Side-chain choices for a nanobody against a bAvd-like protein

The target is a bAvd-like domain-containing protein from Bacillota: MESNKSNLVIYQKYMELIEYTNNILRKYPKSETFALVKECKSTLYAGLRLLIYAIKAYQKNDKLKYLNELDTNLHILKVHIRLSYKYKYISMQNYQTWSSLITNICNMLGGWINSCQKR

The starting nanobody is: QVQLVETGGGLVQPGGSLRLSCTASGFLFNFYLMNWVRQAPGKGLEWLSSITLDGFFLTYADSVKGRFTISRDNAKNTLYLQMNSLQPDDTAVYFCARTDFTGFRGTMAYWGQGTQVTVSS

A model of the two together, with the target as the first chain:
């Protein structure tokens, strides 16, 4: 079972991820504006939509569907971050901080999914 | 209570090899960038190598590049340093350290007790 406090915490962490991501993406080369930058922003904001749908869903199966899709989106973001470092758009410190933000949300999400599968 | 415990030090002849281990407890090891640092007798601390939380990216100081290899096993909460082609100048106490990031700055806030490596004939 999740509480309103738990939903608020994961929402706040997702907002932190959005702020950090937008700040970093400003530094990417213009050649990426409609490529990696677009894909990363699209995946990021689709994840916010999924999070809100999961919070608002009444039915257990609908909630689990949104949570699993959100988990997939977070893993796609991890790939975007690895590419960003490989292409030298971000520092090792940026990679570490960004990855830890995503991992934290993934851990909270895993706990939420487990709770929804149990009574 | 964060704990880091280094093992694997000892006496080795020039040209020899050693593998150091650092076992972590009291925190989520796979959230943190980890480091090896050494202190030679009468000298300051020297950063040697860093590895990202997931092990995907590594960096090395020029003094050890090509000779030392950092790795981690997150399932075992253990950090490693494989040291090859050791020379007398590598004699030092070797520490593992956890980097904590606050904003854009990283600090090595937690350290082990260290393990002695001595390279001599």
């Amino acid at each position: 079972m999740e509480s309103n406090k738990s939903n608020l915490v994961i929402y706040q962490k997702y907002m932190e991820l959005i702020e950090y991501t937008n700040n970093i993406l400003r530094k990417y080369p213009k050649s990426e504006t409609f490529a990696l930058v677009k894909e990363c922003k699209s995946t990021l904001y689709a994840g916010l939509r999924l999070l809100i749908y999961a919070i608002k869903a009444y039915q257990k199966n609908d909630k689990l569907k949104y949570l699993n899709e959100l988990d997939t989106n977070l893993h796609i973001l991890k790939v975007h971050i690895r590419l960003s470092y490989k292409y030298k758009y971000i520092s090792m410190q940026n990679y570490q901080t960004w990855s830890s933000l995503i991992t934290n949300i993934c851990n909270m999400l895993g706990g939420w999914i487990n709770s929804c599968q149990k009574r | 209570q964060v704990q880091l415990v280094e093992t694997g030090g000892g006496l080795v002849q020039p040209g020899g090899s050693l593998r150091l281990s650092c076992t972590a407890s009291g925190f989520l090891f796979n959230f943190y960038l980890m480091n090896w640092v050494r202190q030679a007798p009468g000298k300051g601390l020297e950063w040697l190598s860093s590895i990202t939380l997931d092990g995907f990216f590594l960096t090395y100081a020029d003094s050890v590049k090509g000779r030392f290899t950092i790795s981690r096993d997150n399932a075992k909460n253990t950090l490693y340093l494989q040291m090859n082609s050791l020379q007398p100048d590598d004699t030092a106490v070797y520490f593992c350290a956890r980097t904590d990031f606050t904003g854009f700055r990283g600090t090595m806030a937690y350290w082990g007790q260290g393990t002695q490596v001595t390279v001599s004939s």

The site is helical and lies between target Arg82 and Asn107. Nanobody loop CDR1 reaches toward target Thr103 and Asn104, CDR2 covers Met92 and Tyr95, and CDR3 meets Gln93, with all three touching Gln96. Numbering is sequential along each chain, and every substitution is in the nanobody. All structures and binding effects here are computed, not measured.

Problem. True or false: Leu53Asn, in CDR2, is predicted to favor binding.

Solution. False; predicted binding is about the same, so the starting design remains the current lead. Asparagine gives up leucine's packing against target Ser99 and Ser100 for hydrogen bonds to Gln96, Ser99 and Thr103, apparently an even trade.

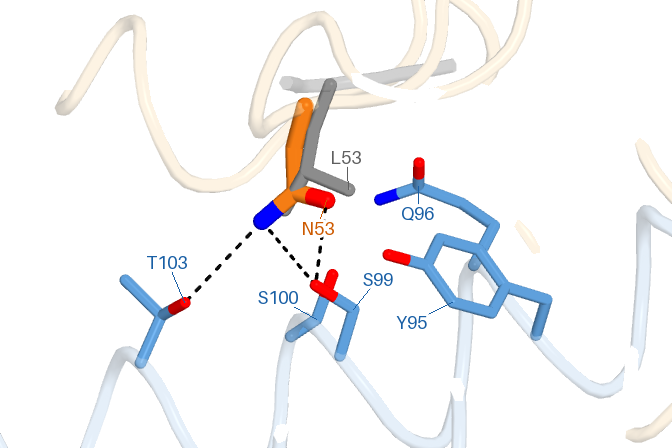
Leu53Asn is shown with the old side chain gray, the new one orange, and target residues including Gln96, Ser99 and Thr103 blue. These views use one predicted model apiece and draw its polar contacts as dashes; the text goes by what most predictions agree on, which may be fewer bonds.

Problem. Is the predicted effect of Phe31Leu, in CDR1, on affinity positive, negative or null?

Solution. Positive, and this variant becomes the lead. Leucine still rests on target Thr103 and Asn104, leaves Asn107, and adds a backbone hydrogen bond to Ser100. A smaller side chain may sit more easily against the helix.

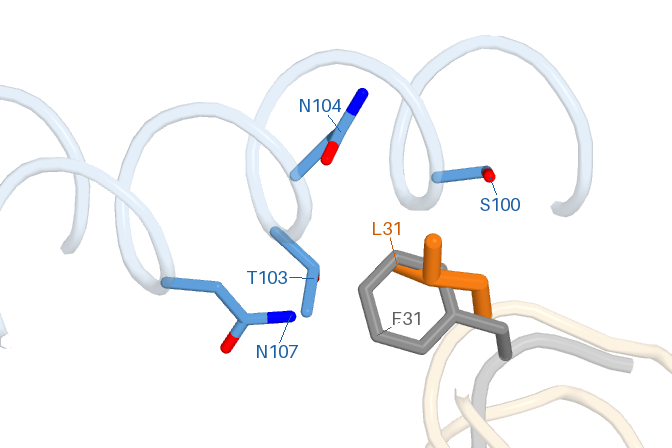
Phe31Leu is shown with target Ser100, Thr103, Asn104 and Asn107.

Problem. Is Leu31Trp harmful or helpful to the modelled complex?

Solution. Very harmful, so Leu31 stays. Tryptophan reaches target Asn107 but loses Thr103 and the backbone bond to Ser100, suggesting that its double ring is too bulky here.

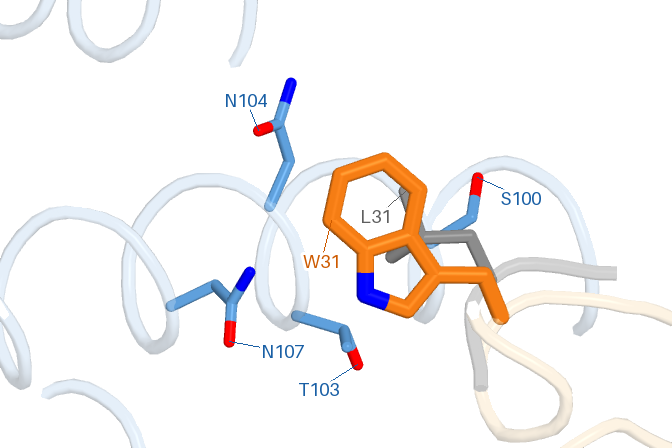
Leu31Trp is shown with target Ser100, Thr103 and Asn107.

Problem. Is there any predicted binding penalty from Leu53Asn/Arg105Lys?

Solution. None; it is a bonus, and both substitutions are carried forward. Asn53 hydrogen-bonds to the hydroxyl-bearing target residues Ser99 and Thr103, as leucine's side chain cannot, and nanobody Asp54 gains a bond to Ser99. In CDR3, either residue at 105 only grazes target Gln93. The polar network may explain the gain, but Leu53Asn alone was neutral in the starting design, so neither substitution can take the credit.

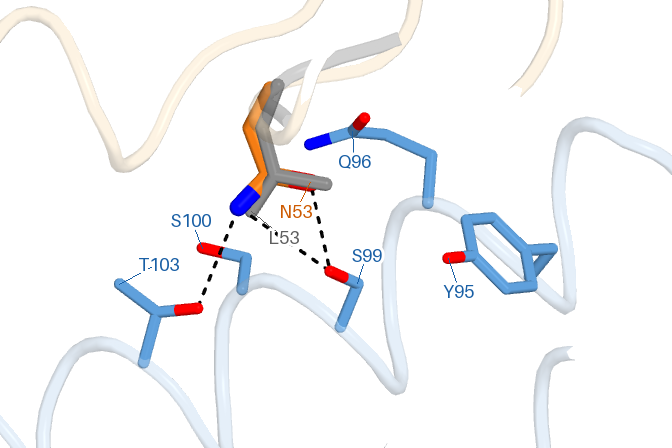
Leu53Asn is shown with target Gln96, Ser99 and Thr103.

Problem. True or false: relative to the current lead, Phe57Asp/Phe104Gly is expected to favor binding.

Solution. False; predicted binding hardly moves, and the lead stands. In CDR2, Asp57 trades the ring's contacts with target Arg82 and Tyr95 for a hydrogen bond to Tyr85, while CDR3 position 104 loses its backbone bond to Gln93. Nanobody Phe56 picks up target Tyr85 and Tyr95, perhaps compensating.

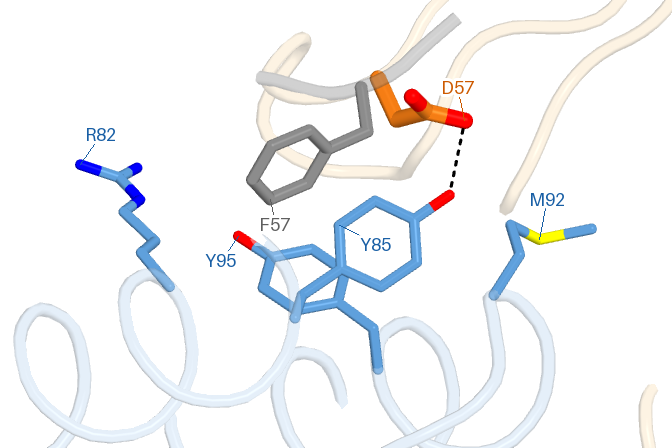
Phe57Asp is shown with target Arg82, Tyr85 and Tyr95.

Problem. Is the computed effect of Leu31Phe on affinity positive, negative or null?

Solution. Strongly negative, so leucine stays. Phenylalanine keeps the same backbone bonds and the same packing against target Thr103 and Asn104, while nanobody Asn53 shifts its contacts a little. These changes do not explain so large a loss.

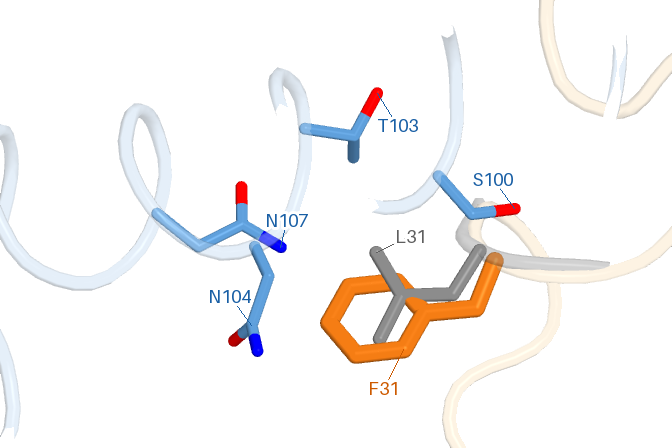
Leu31Phe is shown with target Ser100, Thr103 and Asn104.

Problem. Does Thr59Val, in CDR2, harm or help the modelled complex?

Solution. Neither; it is roughly neutral and is not kept. These similarly shaped side chains both lie against target Met92, so the threonine hydroxyl seems dispensable.

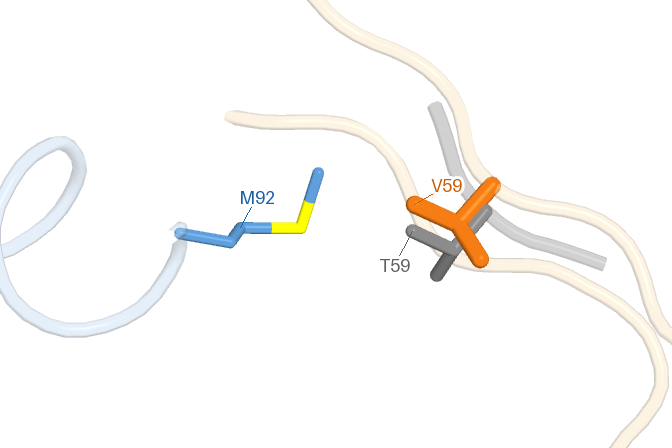
Thr59Val is shown with target Met92.

Problem. Does Leu33Thr/Phe101His carry a predicted binding penalty?

Solution. Yes, a large one, and the lead is unchanged. Thr33 in CDR1 still touches target Gln96, but His101 in CDR3 leaves Gln93 and Gln96 for Thr97. Nanobody Leu31 and Asn53 lose their backbone bonds to Gln96, so the original hydrophobic pair may help seat the loops around it.

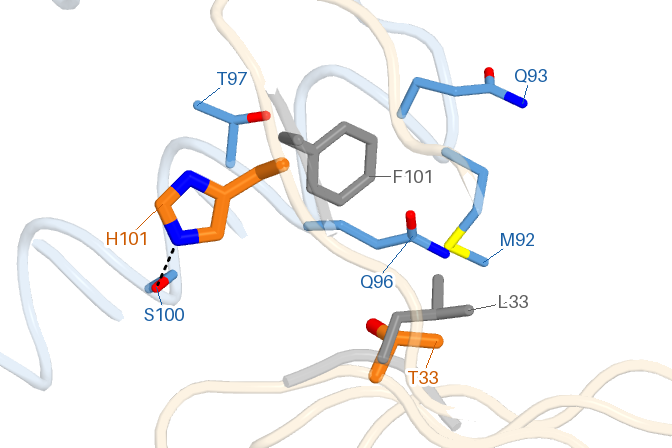
Leu33Thr/Phe101His is shown with target Gln93, Gln96 and Thr97.

Problem. True or false: Asn53Asp is predicted to strengthen binding.

Solution. False; predicted binding is far weaker, and Asn53 stays. Aspartate bonds to target Gln96 and Ser99 but misses Thr103, and nanobody Asp54 loses its bond to Ser99. Aspartate lacks the amide's hydrogen-bond donor and puts a negative charge beside Asp54, either of which could upset the network.

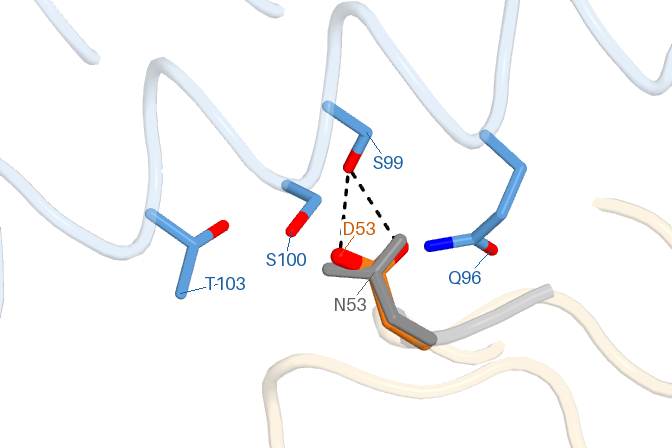
Asn53Asp is shown with target Gln96, Ser99 and Thr103.

Problem. Is Thr52Tyr/Leu58Ile, in CDR2, positive, negative or null for predicted affinity?

Solution. Strongly negative, and the pair is dropped. In the lead, Thr52 nestles against target Met92 and Tyr95, while Leu58 only brushes Met92. The variant cannot be placed reliably on the target, so crowding by tyrosine is only a guess.

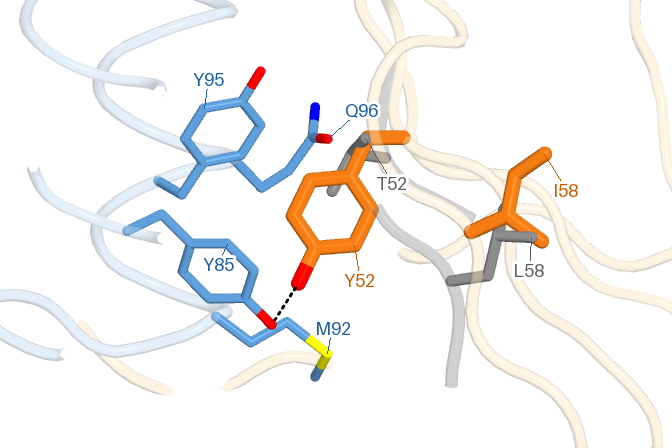
Thr52Tyr/Leu58Ile is shown with target Met92 and Tyr95.

Problem. Is Leu33Phe/Lys105Asn harmful or helpful to the predicted complex?

Solution. Very harmful, so the lead holds. Phe33 adds packing against target Met92 and Tyr95 and a backbone bond to Gln96, but nanobody Leu31 and Asn53 lose theirs to Gln96. Asn105 makes no lasting contact. The ring may gain its contacts by displacing its neighbors.

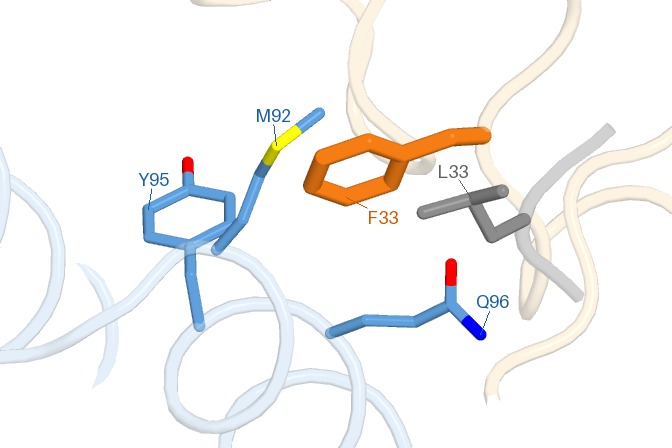
Leu33Phe is shown with target Met92, Tyr95 and Gln96.

Problem. Is any binding penalty expected from Leu31Lys/Asn53Phe?

Solution. Yes, a heavy one, and neither is kept. The pair puts a charge where leucine meets target Thr103 and Asn104, and a nonpolar ring where asparagine bonds to Ser99 and Thr103. Either could be a mismatch, but no dependable bound structure emerges to tell us.

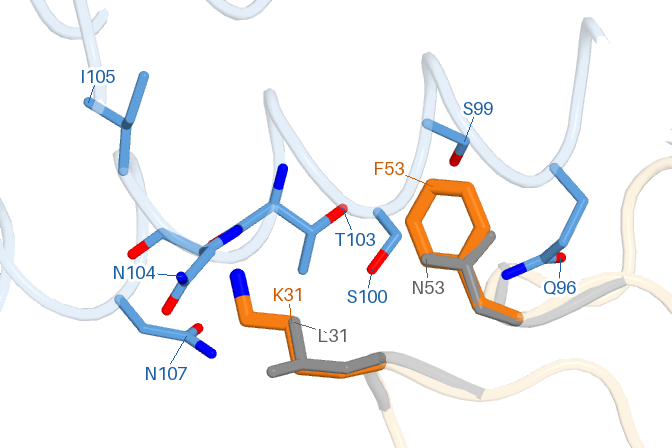
Leu31Lys/Asn53Phe is laid onto the earlier design's pose, with target Ser99, Thr103 and Asn104.

Problem. True or false: Asn30Arg/Phe56Leu improves predicted binding over the current lead.

Solution. False; it weakens predicted binding and is set aside. In CDR1, Arg30 exchanges a hydrogen bond to target Asn107 for packing against Thr103, while Leu56 in CDR2 keeps contact with Arg82. The bonds from nanobody Asn53 to Thr103 and Asp54 to Ser99 vanish, which may account for the cost.

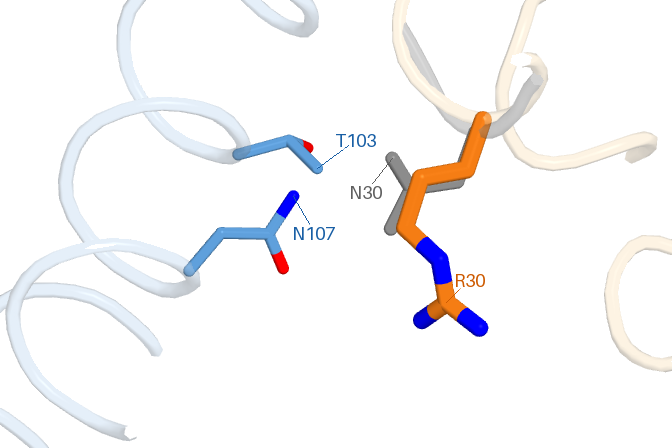
Asn30Arg is shown with target Thr103 and Asn107.

Problem. Is the modelled effect of Leu31Lys/Phe56Leu on affinity positive, negative or null?

Solution. Strongly negative, leaving the lead in place. Lys31 retains the backbone bonds but loses target Thr103, Leu56 still meets Arg82, and nanobody Asp54 no longer bonds to Ser99. Lysine may cover this patch less well than leucine, though its effect is not isolated.

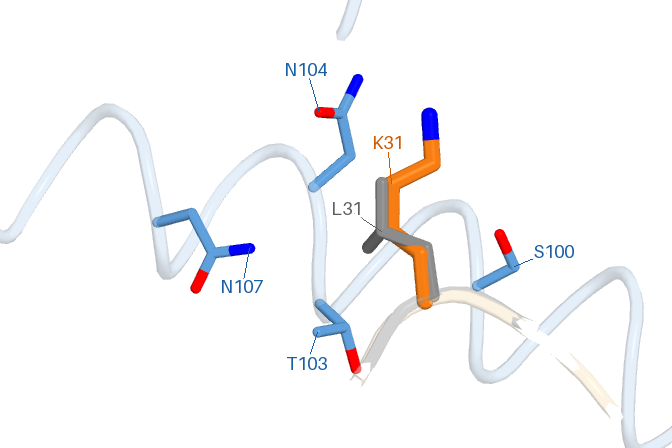
Leu31Lys is shown with target Ser100, Thr103 and Asn104.

Problem. Is Leu28Thr/Phe104Gly harmful or helpful to the modelled complex?

Solution. Helpful, and this variant becomes the lead. Position 28 in CDR1 still skims target Asn107, and position 104 keeps its backbone bond to Gln93, which needs no side chain. Both substitutions remove hydrophobic bulk, but the contacts do not explain the gain.

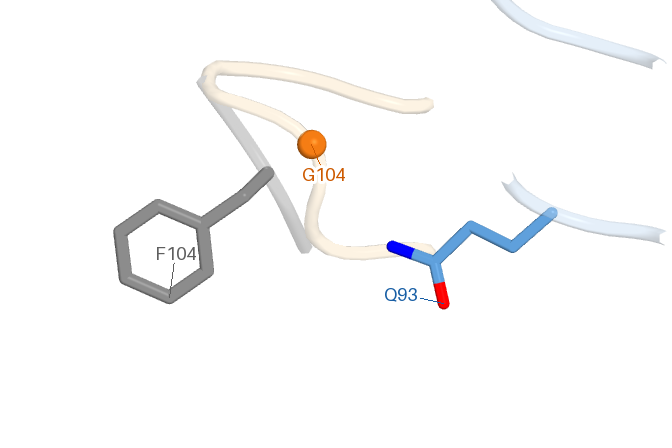
Phe104Gly is shown with target Gln93.

Problem. Is there a predicted binding penalty from Tyr32Ile, in CDR1?

Solution. None, and no bonus either, so Tyr32 stays. Both residues make only glancing contact with target Gln96, presumably leaving little to gain or lose.

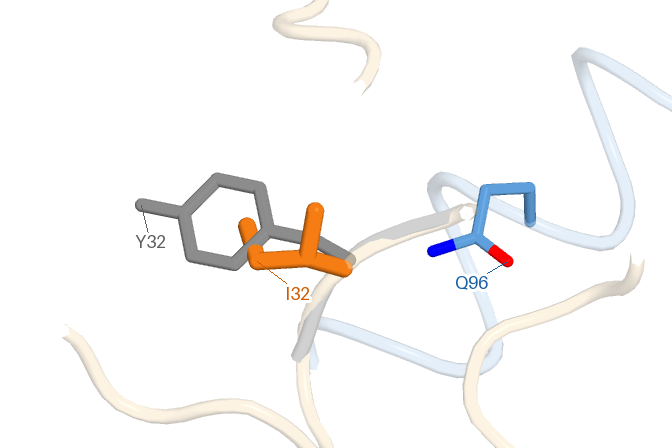
Tyr32Ile is shown with target Gln96.

Problem. True or false: with Thr28 and Gly104 now in the lead, Leu31Lys/Phe56Leu is predicted to favor binding.

Solution. False; predicted binding again falls sharply, and the lead stands. Lys31 now hydrogen-bonds to target Asn104 and Leu56 keeps Arg82, but the Thr103 packing and nanobody Asp54's bond to Ser99 are again lost. The added bond apparently cannot compensate.

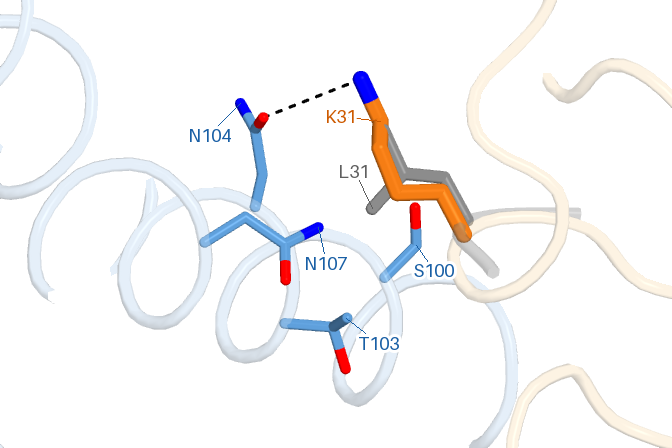
Leu31Lys is shown with target Thr103, Asn104 and Asn107.

Problem. Is the predicted effect of Thr52Leu/Phe101Gln on affinity positive, negative or null?

Solution. Negative, so neither is adopted. Leu52 preserves the contacts with target Met92 and Tyr95. Gln101 keeps target Gln96 but loses Gln93, and nanobody Gly104's backbone bond to Gln93 goes too, suggesting a looser CDR3.

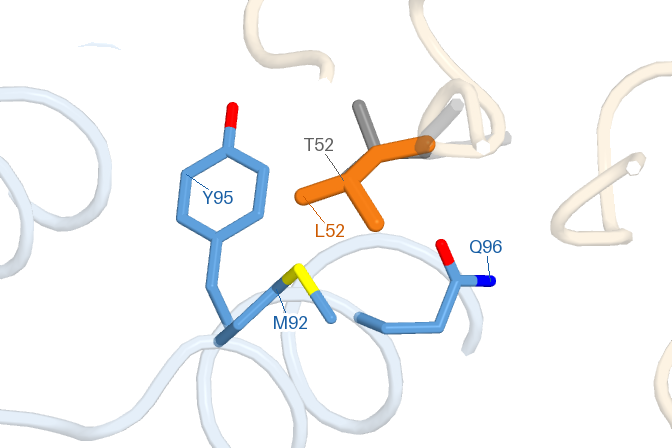
Thr52Leu is shown with target Met92, Tyr95 and Gln96.

The best design overall carries Leu28Thr/Phe31Leu/Leu53Asn/Phe104Gly/Arg105Lys and is predicted to bind far better than the start, through a confidently modelled interface: QVQLVETGGGLVQPGGSLRLSCTASGFTFNLYLMNWVRQAPGKGLEWLSSITNDGFFLTYADSVKGRFTISRDNAKNTLYLQMNSLQPDDTAVYFCARTDFTGGKGTMAYWGQGTQVTVSS

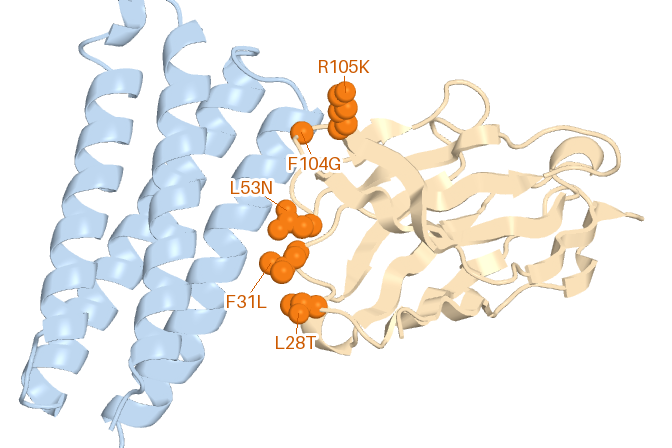
The whole final complex is shown with the target pale blue, the nanobody pale orange, and side chains that differ from the start as orange spheres.

What, then, does this target want? The predictions favor a binder that surrounds target Gln96, with backbone hydrogen bonds from positions 31 and 53 and packing from Leu33 and Phe101. At 31 they prefer leucine to an aromatic ring against target Thr103 and Asn104. At 53 they favor neutral asparagine over aspartate, bonding to target Ser99 and Thr103.

Around this center, the favored design has Asp54 forming a salt bridge with target Arg82 and hydrogen bonds to Tyr95 and Ser99. Nanobody Phe56 lies against Arg82, Phe57 spans target Arg82, Tyr85, Lys86 and Tyr95, and compact side chains at 52 and 59 meet target Met92. Nanobody Asn30 bonds to target Asn107, and the backbone at 104 to Gln93.

The predictions tolerate Tyr32Ile and Thr59Val, but disfavor aromatic bulk at 31 and negative charge at 53. On the weaker evidence of paired substitutions, they also discourage lysine at 31, larger residues at 52, and the tested replacements of Asn30, Leu33, Phe56 and Phe101. Above all, they favor preserving the hydrogen bonds around target Gln96 and Ser99 over adding contacts at their expense.